User: This site on Centromere protein M from Mytilus combines an exposed strand edge, a partly greasy helix face and loops bearing both kinds of charge. How can a nanobody satisfy all three?

Target: MTATVLKPHNKLPQFNTVTVLLVGAEGTGKHELAKGIISIDEPFSVQIRTATCLPLSTEDEESRPRIDFICFIVDLTNRESMRVVEESVKHIDLRYFLGRSCFVALKVKCPEKRGVGLELVSQFCDHYGAPILYGALETDQEKITLAKQVLNMAKVSAGLVNNISPLLIDSTRRPYDTQLL

Starting nanobody: EVQLLESGGGEVQPGGSLRLSCAASGFTFSDYSMSWYRQAPGKQREWVSTILTDGDTFYAESVKGRFTISRDNAKNTLYLQMSSLRAEDTAVYYCAKDRYPGGGEDWIGANGGYWGQGTLVTVKP

Backbone model:
Amino acid sequence: MTATVLKPHNKLPQFNTVTVLLVGAEGTGKHELAKGIISIDEPFSVQIRTATCLPLSTEDEESRPRIDFICFIVDLTNRESMRVVEESVKHIDLRYFLGRSCFVALKVKCPEKRGVGLELVSQFCDHYGAPILYGALETDQEKITLAKQVLNMAKVSAGLVNNISPLLIDSTRRPYDTQLL
Amino acid sequence: EVQLLESGGGEVQPGGSLRLSCAASGFTFSDYSMSWYRQAPGKQREWVSTILTDGDTFYAESVKGRFTISRDNAKNTLYLQMSSLRAEDTAVYYCAKDRYPGGGEDWIGANGGYWGQGTLVTVKP
Repeated sequence: MTATVLKPHNKLPQFNTVTVLLVGAEGTGKHELAKGIISIDEPFSVQIRTATCLPLSTEDEESRPRIDFICFIVDLTNRESMRVVEESVKHIDLRYFLGRSCFVALKVKCPEKRGVGLELVSQFCDHYGAPILYGALETDQEKITLAKQVLNMAKVSAGLVNNISPLLIDSTRRPYDTQLL
Repeated sequence: EVQLLESGGGEVQPGGSLRLSCAASGFTFSDYSMSWYRQAPGKQREWVSTILTDGDTFYAESVKGRFTISRDNAKNTLYLQMSSLRAEDTAVYYCAKDRYPGGGEDWIGANGGYWGQGTLVTVKP
């Protein structure tokens, strides 16, 4: 079986749509985060793909829309969730770490059950240069807060933010497009 | 051959209720996530709701709390129970089958796959 590497620039963007991939082991809350994201009222469409791990199935590779943003989910009480993320990052193009991905660490407020050290997670994310969000999904307010942080990064990646430099929106065309401030 | 046949549309007063059905055939129904979409005159088709193979459900904010998606795998039928209907809910409603089997990879808000012919819901002004 040939592993599939996700690439941020191999397909055309969808009109007025952001597509977010949430990667997280079974039981890490990826569907709860998805519910938060889809509930946010925005003037654009949101599409969410979830996966328990990467690589994604090759069966849908040709028909799959472009993935604008990837969110990796770690449950700090679950060591397997960290191992899934560590393996999954090997299956994406490194250009996703240039503003097109983030890490989410959940269960921050359960230090007595922690199976994944905060410093280990922080060092891992620093190695890739991607932001890490710490949060929870237990209350509606926590879910919406985290979902808004993720969606705010994702819409920039998809080019759906007014007055943002197109360099952030379409980095594959753009080491030289500095005339937009 | 995949076939999706929507039914249950009609005219209704504001505040009223309707139940839409989608009879599915030509595939193993229980293996696929299913969705409803709608298209009002002059507007783009919009996602309404999705139900996953494990029964988890997702709703567009405009319909959350008023619409309920459900499925009966023994009857190969998808449902949309609509209540508290408003004029802005007037649209052709489409049943949609996800292109790919569900499970470890799920799609919410997707517009891929197979579509029925639709059933018209009209909410009187």

Expert: It has to replace the water it displaces with suitable partners. The starting binder lays CDR3 along the strand and CDR2 against the helix. All structures and outcomes here come from a predictive model, with nothing measured in a lab. Numbering is sequential along each chain, not by an antibody scheme.

User: The first design puts leucine in place of Tyr100 and glutamine in place of Gly104 in the binder's CDR3. The tyrosine rests against target Glu59 and Asp60, and the glycine pairs backbones with target Thr52. What happens?

Expert: Predicted binding is improved, and this becomes the running best. Leucine keeps both neighbours, while glutamine adds a hydrogen bond to target Thr52. That bond may help, though neither edit is tested alone.

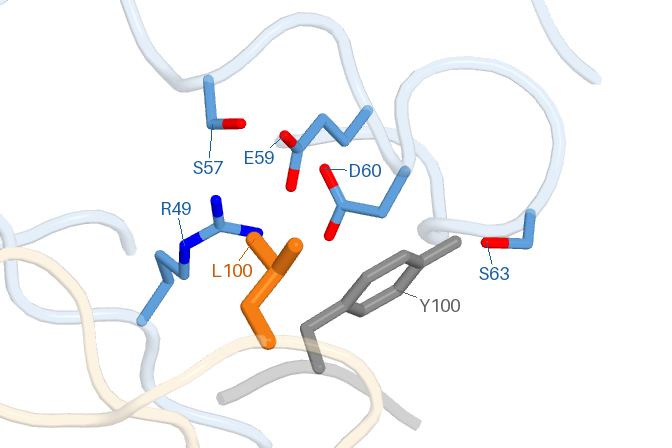
Leucine (orange) in place of Tyr100 (gray), with target residues including Glu59 and Asp60 in blue. Each close-up shows one of several predicted models, with close polar atoms joined by dashes; the text goes by what most predictions agree on, which may be fewer bonds.

User: What about tyrosine in place of Phe58 and serine in place of Asp106? The CDR2 phenylalanine touches target His31, Lys35 and Ile38; the aspartate pairs backbones with target Thr50.

Expert: Computed binding goes down sharply. Serine keeps the backbone bond, but tyrosine sits against target Ala34 and Lys35, leaving His31 and Ile38. Its hydroxyl may suit this helix face poorly.

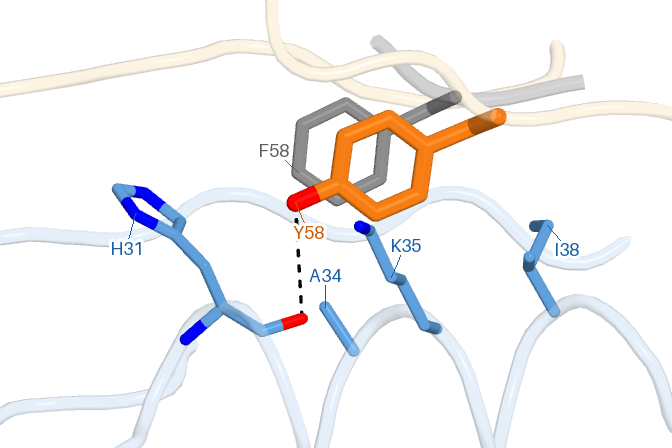
Tyrosine in place of Phe58, beside target His31, Ala34, Lys35 and Ile38.

User: And phenylalanine in place of Tyr59, with aspartate in place of Ile108? The tyrosine grazes target Ile38; the isoleucine nestles against target Ile48 and bonds to its backbone.

Expert: This design is far less likely to bind, by the model, which cannot place it reliably. A charge beside the greasy target Ile48 is a plausible cause.

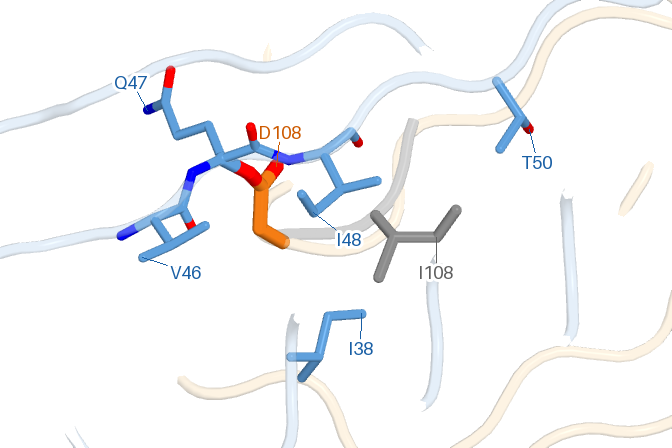
Aspartate in place of Ile108, near target Ile38, Ile48 and Thr50.

User: Take asparagine in place of Trp107 and lysine in place of Gly109. The tryptophan spans target Thr19, Ile48, Arg49, Arg64 and Pro65, while the glycine just brushes target Gln47.

Expert: The pair is predicted to boost binding, and both edits join the running best. Asparagine touches only target Arg49, but lysine forms a backbone bond with target Ile48, and binder Asp56 gains a hydrogen bond to target His31. Extended strand pairing may outweigh the lost packing.

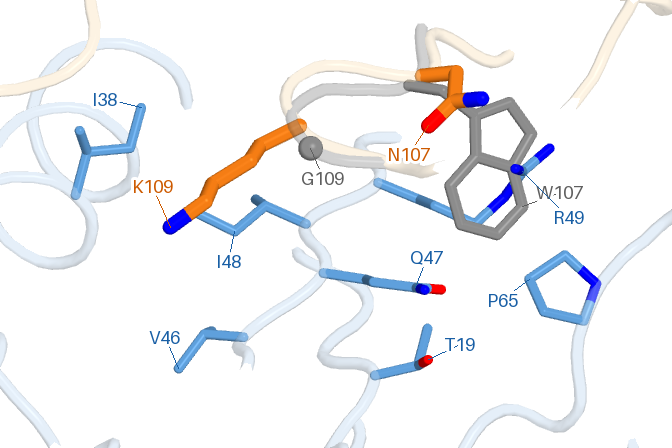
Asparagine in place of Trp107 and lysine in place of Gly109, along target Gln47, Ile48 and Arg49.

User: What follows from leucine in place of Gln104 and tyrosine in place of Asn107? The glutamine now touches target Cys53 and bonds to the backbones of Thr52 and Pro55; the asparagine meets target Arg49.

Expert: Predicted binding is greatly reduced, with no dependable complex. Leucine's side chain cannot hydrogen bond, which seems a likelier cause than bulk at 107, where tryptophan fits in earlier designs.

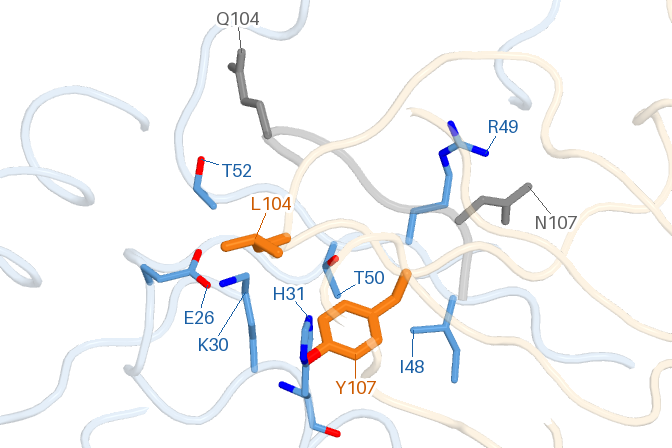
Leucine in place of Gln104 and tyrosine in place of Asn107, overlaid on the earlier pose near target Arg49 and Thr52.

User: Consider serine in place of Asp54 and isoleucine in place of Glu105. The aspartate lies near the like-charged target Glu26; the glutamate forms salt bridges with target Arg49 and Arg64 and touches Leu56.

Expert: These edits are predicted to diminish binding severely, and the binder's position becomes uncertain. Losing the salt bridges probably costs more than easing the repulsion repays.

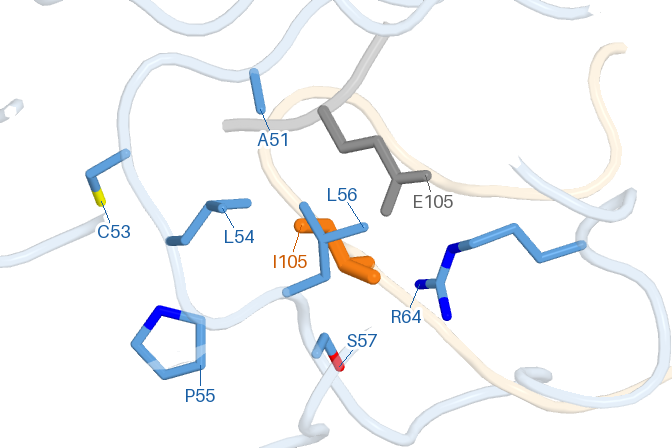
Isoleucine in place of Glu105, overlaid on the earlier pose near target Leu56 and Arg64.

User: How about glutamine in place of Phe58, which covers the target helix, and leucine in place of Lys109, which pairs backbones with target Ile48?

Expert: Computed binding goes down steeply, and no trustworthy arrangement emerges. A polar amide probably covers target Ile38 less well than a phenyl ring, though the leucine may also cost something.

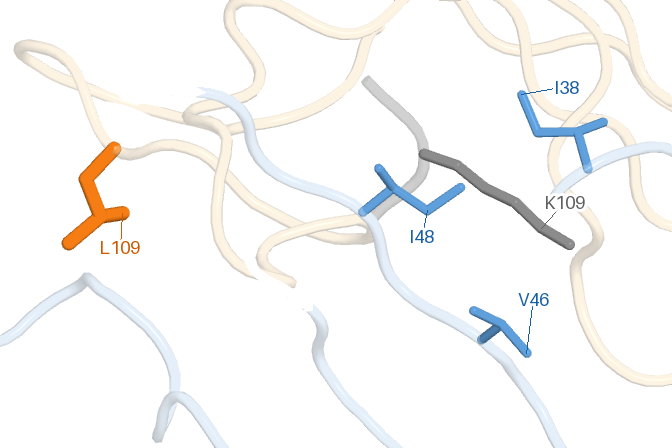
Leucine in place of Lys109, overlaid on the earlier pose near target Ile38, Val46 and Ile48.

User: Suppose there is leucine in place of Asp56 and threonine in place of Arg99. The aspartate bonds to target His31 and pairs charges with Lys35; the arginine leans on target Ser63.

Expert: By the model, this design is much less likely to bind, and its placement is unresolved. Leucine can supply neither of the aspartate's polar interactions, which may explain the loss.

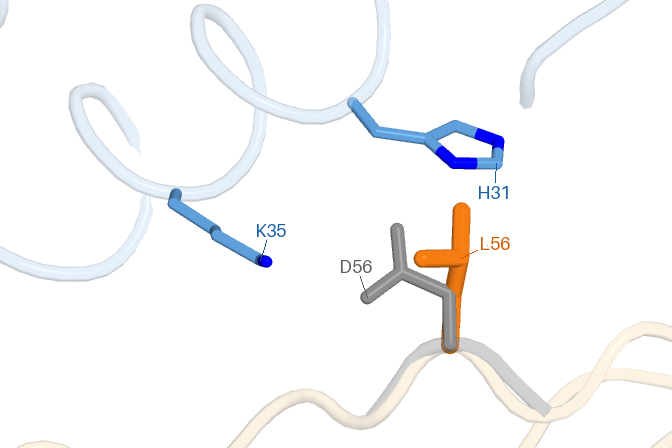
Leucine in place of Asp56, overlaid on the earlier pose beside target His31 and Lys35.

User: What of aspartate in place of Phe58, on the target helix, and leucine in place of Asn107, next to target Arg49?

Expert: Predicted binding is heavily reduced, leaving no reliable contacts to read. Although target Lys35 offers an opposite charge, a short carboxylate presumably cannot replace the ring's nonpolar surface.

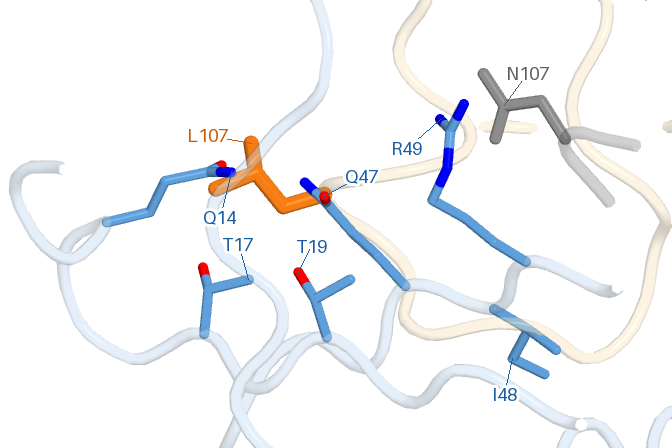
Leucine in place of Asn107, overlaid on the earlier pose near target Thr19, Gln47 and Arg49.

User: And leucine in place of Gln104 with tryptophan in place of Asp106? The old residues pair backbones with target Thr52 and Thr50, respectively.

Expert: Computed binding goes down a long way. The binder shifts: leucine moves to target Thr50, tryptophan only skims target Ile48, and binder Asp56 loses its bond to target His31. Together, these hydrophobic replacements appear to upset the strand's alignment.

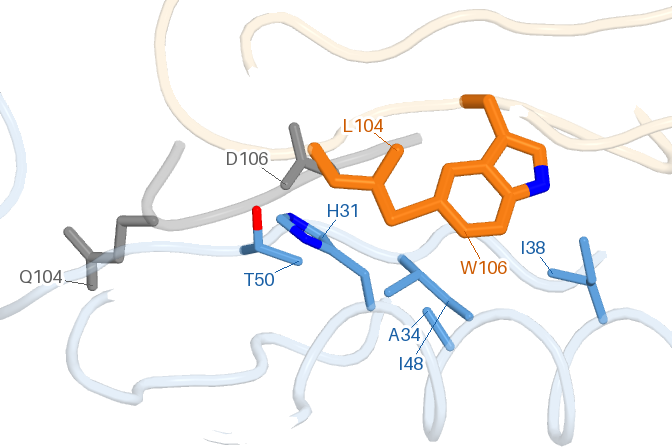
Leucine in place of Gln104 and tryptophan in place of Asp106, with the old binder overlaid on the new pose near target Ile48 and Thr50.

User: How does tyrosine in place of Leu100 fare with leucine in place of Lys109? The old leucine touches target Asp60, and the lysine bonds to the backbone of target Ile48.

Expert: Predicted binding is reduced. Tyrosine keeps target Asp60 and adds a hydrogen bond to Arg49, but the new leucine lies against target Gln47 without the backbone bond. Binder Asp56 also nears the like-charged target Glu32. Either change might contribute.

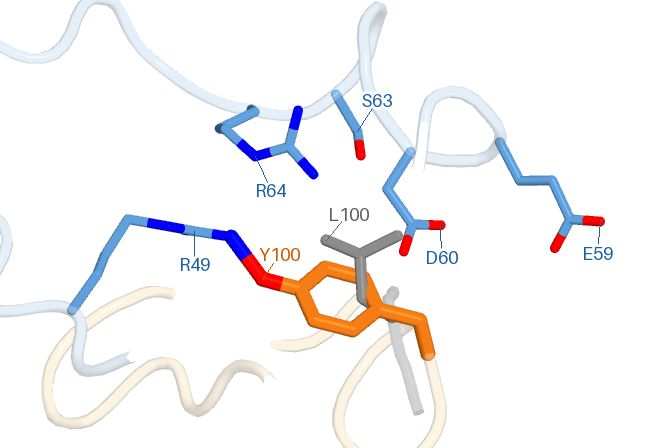
Tyrosine in place of Leu100, among target Arg49, Glu59 and Asp60.

User: What if aspartate in place of Phe58 comes with valine in place of Asn107? Again, the old residues touch the target's helix and Arg49.

Expert: The combination is predicted to diminish binding greatly, with no settled pose. Valine and leucine at 107 give the same result, which casts suspicion on the shared aspartate without isolating it.

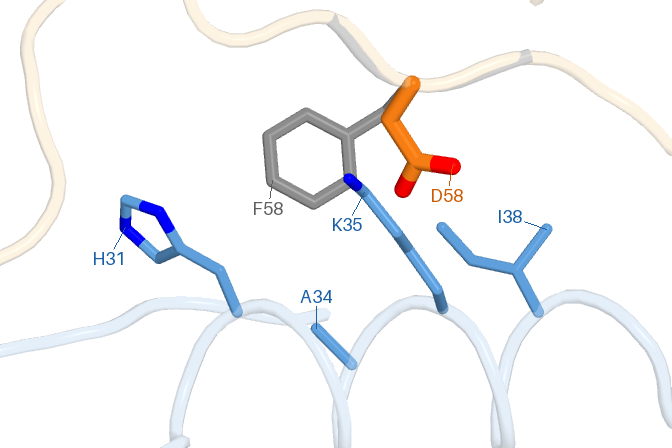
Aspartate in place of Phe58, overlaid on the earlier pose against target His31, Lys35 and Ile38.

User: Consider tyrosine in place of Leu100, beside target Asp60, and asparagine in place of Gln104, which contacts target Thr52, Cys53 and Pro55.

Expert: The model makes this design far less likely to bind and finds no convincing fit. Asparagine keeps the amide but is a carbon shorter, perhaps too short to reach target Pro55.

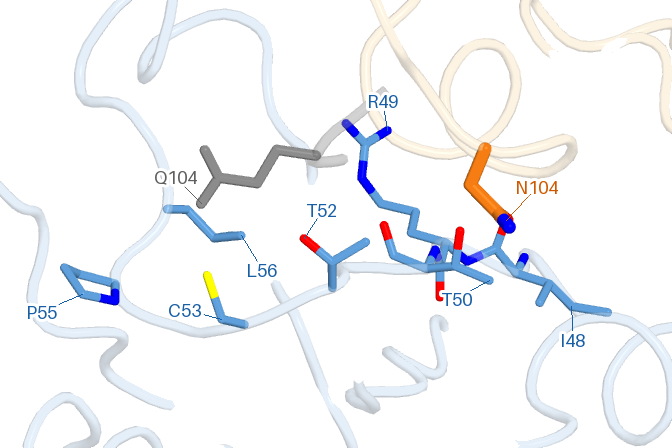
Asparagine in place of Gln104, overlaid on the earlier pose near target Thr52, Cys53 and Pro55.

User: What about tyrosine in place of Leu100 with methionine in place of Lys109? The old partners are target Asp60 and the backbone of target Ile48.

Expert: Predicted binding is essentially unchanged, so the running best stays. Tyrosine bonds to the backbone of target Glu59. Methionine loses the strand bond but touches target Ile38 and Gln47. It does better than leucine alongside the same tyrosine, possibly because its longer, flexible chain reaches Ile38.

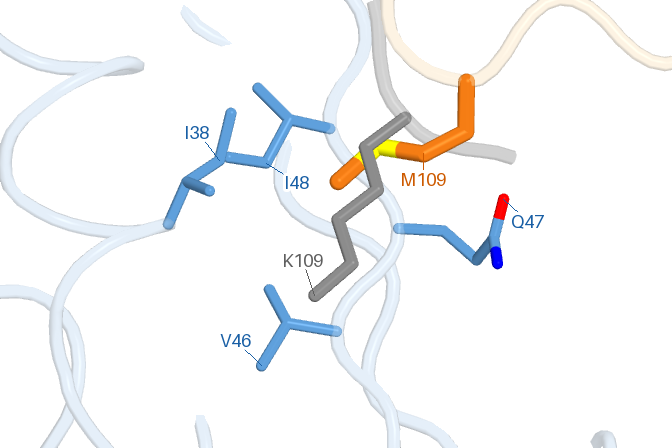
Methionine in place of Lys109, near target Ile38, Gln47 and Ile48.

User: And tryptophan in place of Asn107 with glycine in place of Ala110? Those residues rest against target Arg49 and Gln47, respectively.

Expert: Computed binding holds about level, and neither edit is kept. Tryptophan touches target Arg49, while glycine hardly reaches Gln47. This suggests the earlier gain owes more to binder Lys109 than to removing tryptophan, though the glycine clouds the comparison.

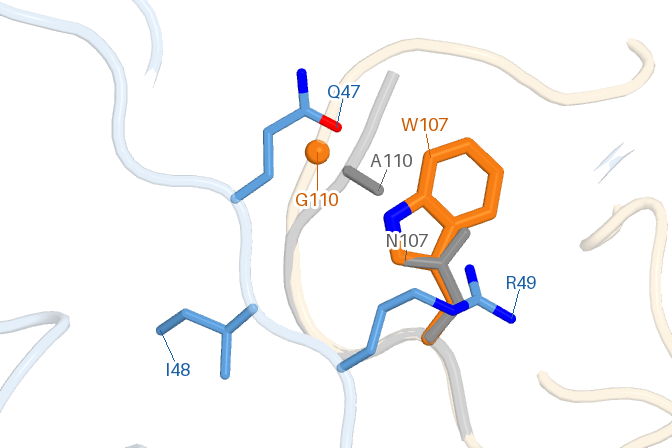
Tryptophan in place of Asn107 and glycine in place of Ala110, along target Gln47, Ile48 and Arg49.

User: Take glutamate in place of Phe58, which lies on the target helix, and tryptophan in place of Gln104, which reaches the target loop at Pro55.

Expert: Predicted binding is sharply reduced, and the complex is too uncertain to interpret. Charge on the nonpolar patch, loss of the glutamine's amide, or both could be responsible.

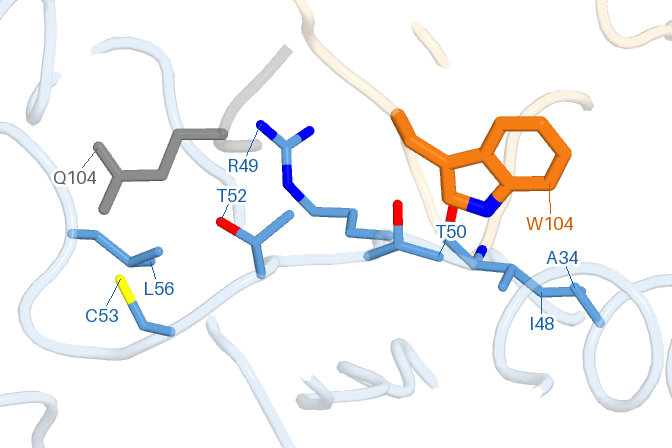
Tryptophan in place of Gln104, overlaid on the earlier pose near target Thr50, Thr52 and Cys53.

User: What happens with tyrosine in place of Leu100 and serine in place of Gln104? The leucine meets target Asp60, and the glutamine target Thr52, Cys53 and Pro55.

Expert: Computed binding goes down drastically. The contacts with target Asp60 and Thr52 survive, but serine misses Cys53 and Pro55. Since the tyrosine is tolerated alongside binder Met109, lost reach at 104 is the likelier cause.

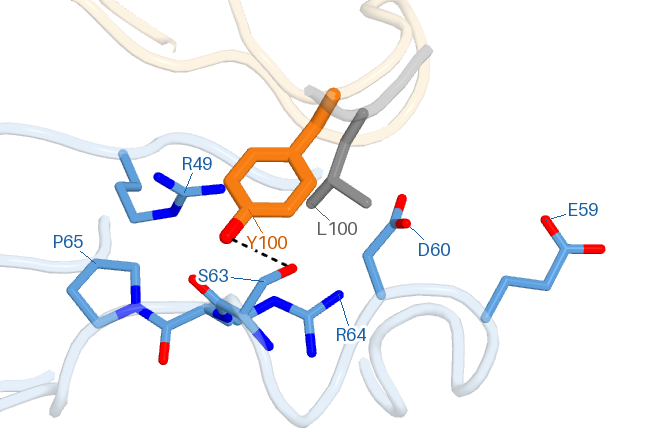
Tyrosine in place of Leu100, near target Arg49, Asp60 and Arg64.

User: How about glutamine in place of Asp56 and glutamine in place of Glu105? The aspartate engages target His31 and Lys35, and the glutamate target Arg49 and Arg64.

Expert: This pair is predicted to diminish binding strongly, with no credible placement. Neutral amides cannot form salt bridges, so charge probably matters at one or both positions.

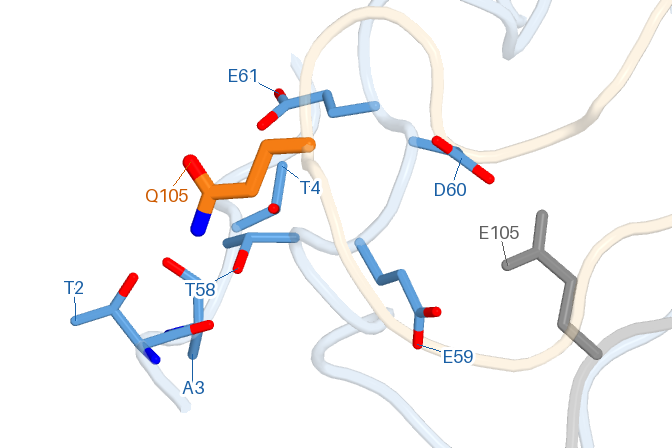
Glutamine in place of Glu105, overlaid on the earlier pose with target Thr58, Glu59 and Asp60.

User: Which design is best overall, and what does this target want?

Expert: The best has leucine in place of Tyr100, glutamine in place of Gly104, asparagine in place of Trp107 and lysine in place of Gly109. Its predicted binding is greatly improved over the start, and its interface is modelled with confidence.

Final nanobody: EVQLLESGGGEVQPGGSLRLSCAASGFTFSDYSMSWYRQAPGKQREWVSTILTDGDTFYAESVKGRFTISRDNAKNTLYLQMSSLRAEDTAVYYCAKDRLPGGQEDNIKANGGYWGQGTLVTVKP

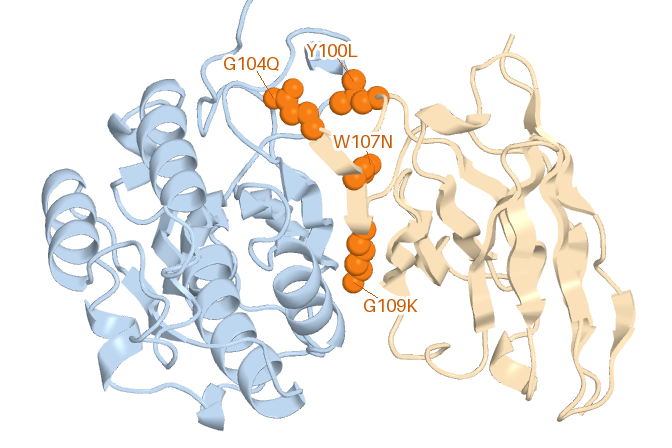
The whole final complex, with the target pale blue, the binder pale orange and side chains that differ from the start as orange spheres.

The predictions favor a CDR3 that pairs with the target's strand edge, using the backbones of binder residues 104, 106, 108 and 109 against target Thr52, Thr50 and Ile48. Along that stretch, they favor a long polar glutamine at 104, an acid at 105 for target Arg49 and Arg64, and a hydrophobic isoleucine at 108. In CDR2, they favor an acid at 56 for target His31 and Lys35, and phenylalanine at 58 over the helix around target Ile38.

Binder positions 100, 107 and 109 allow some latitude, accepting tyrosine, tryptophan and methionine, respectively, in certain combinations. The predictions disfavor polar or charged replacements at 58, aspartate at 108, shorter or hydrophobic side chains at 104, and removal of the acids at 56, 105 and possibly 106. Because every design changes two residues, these preferences for individual positions remain inferences.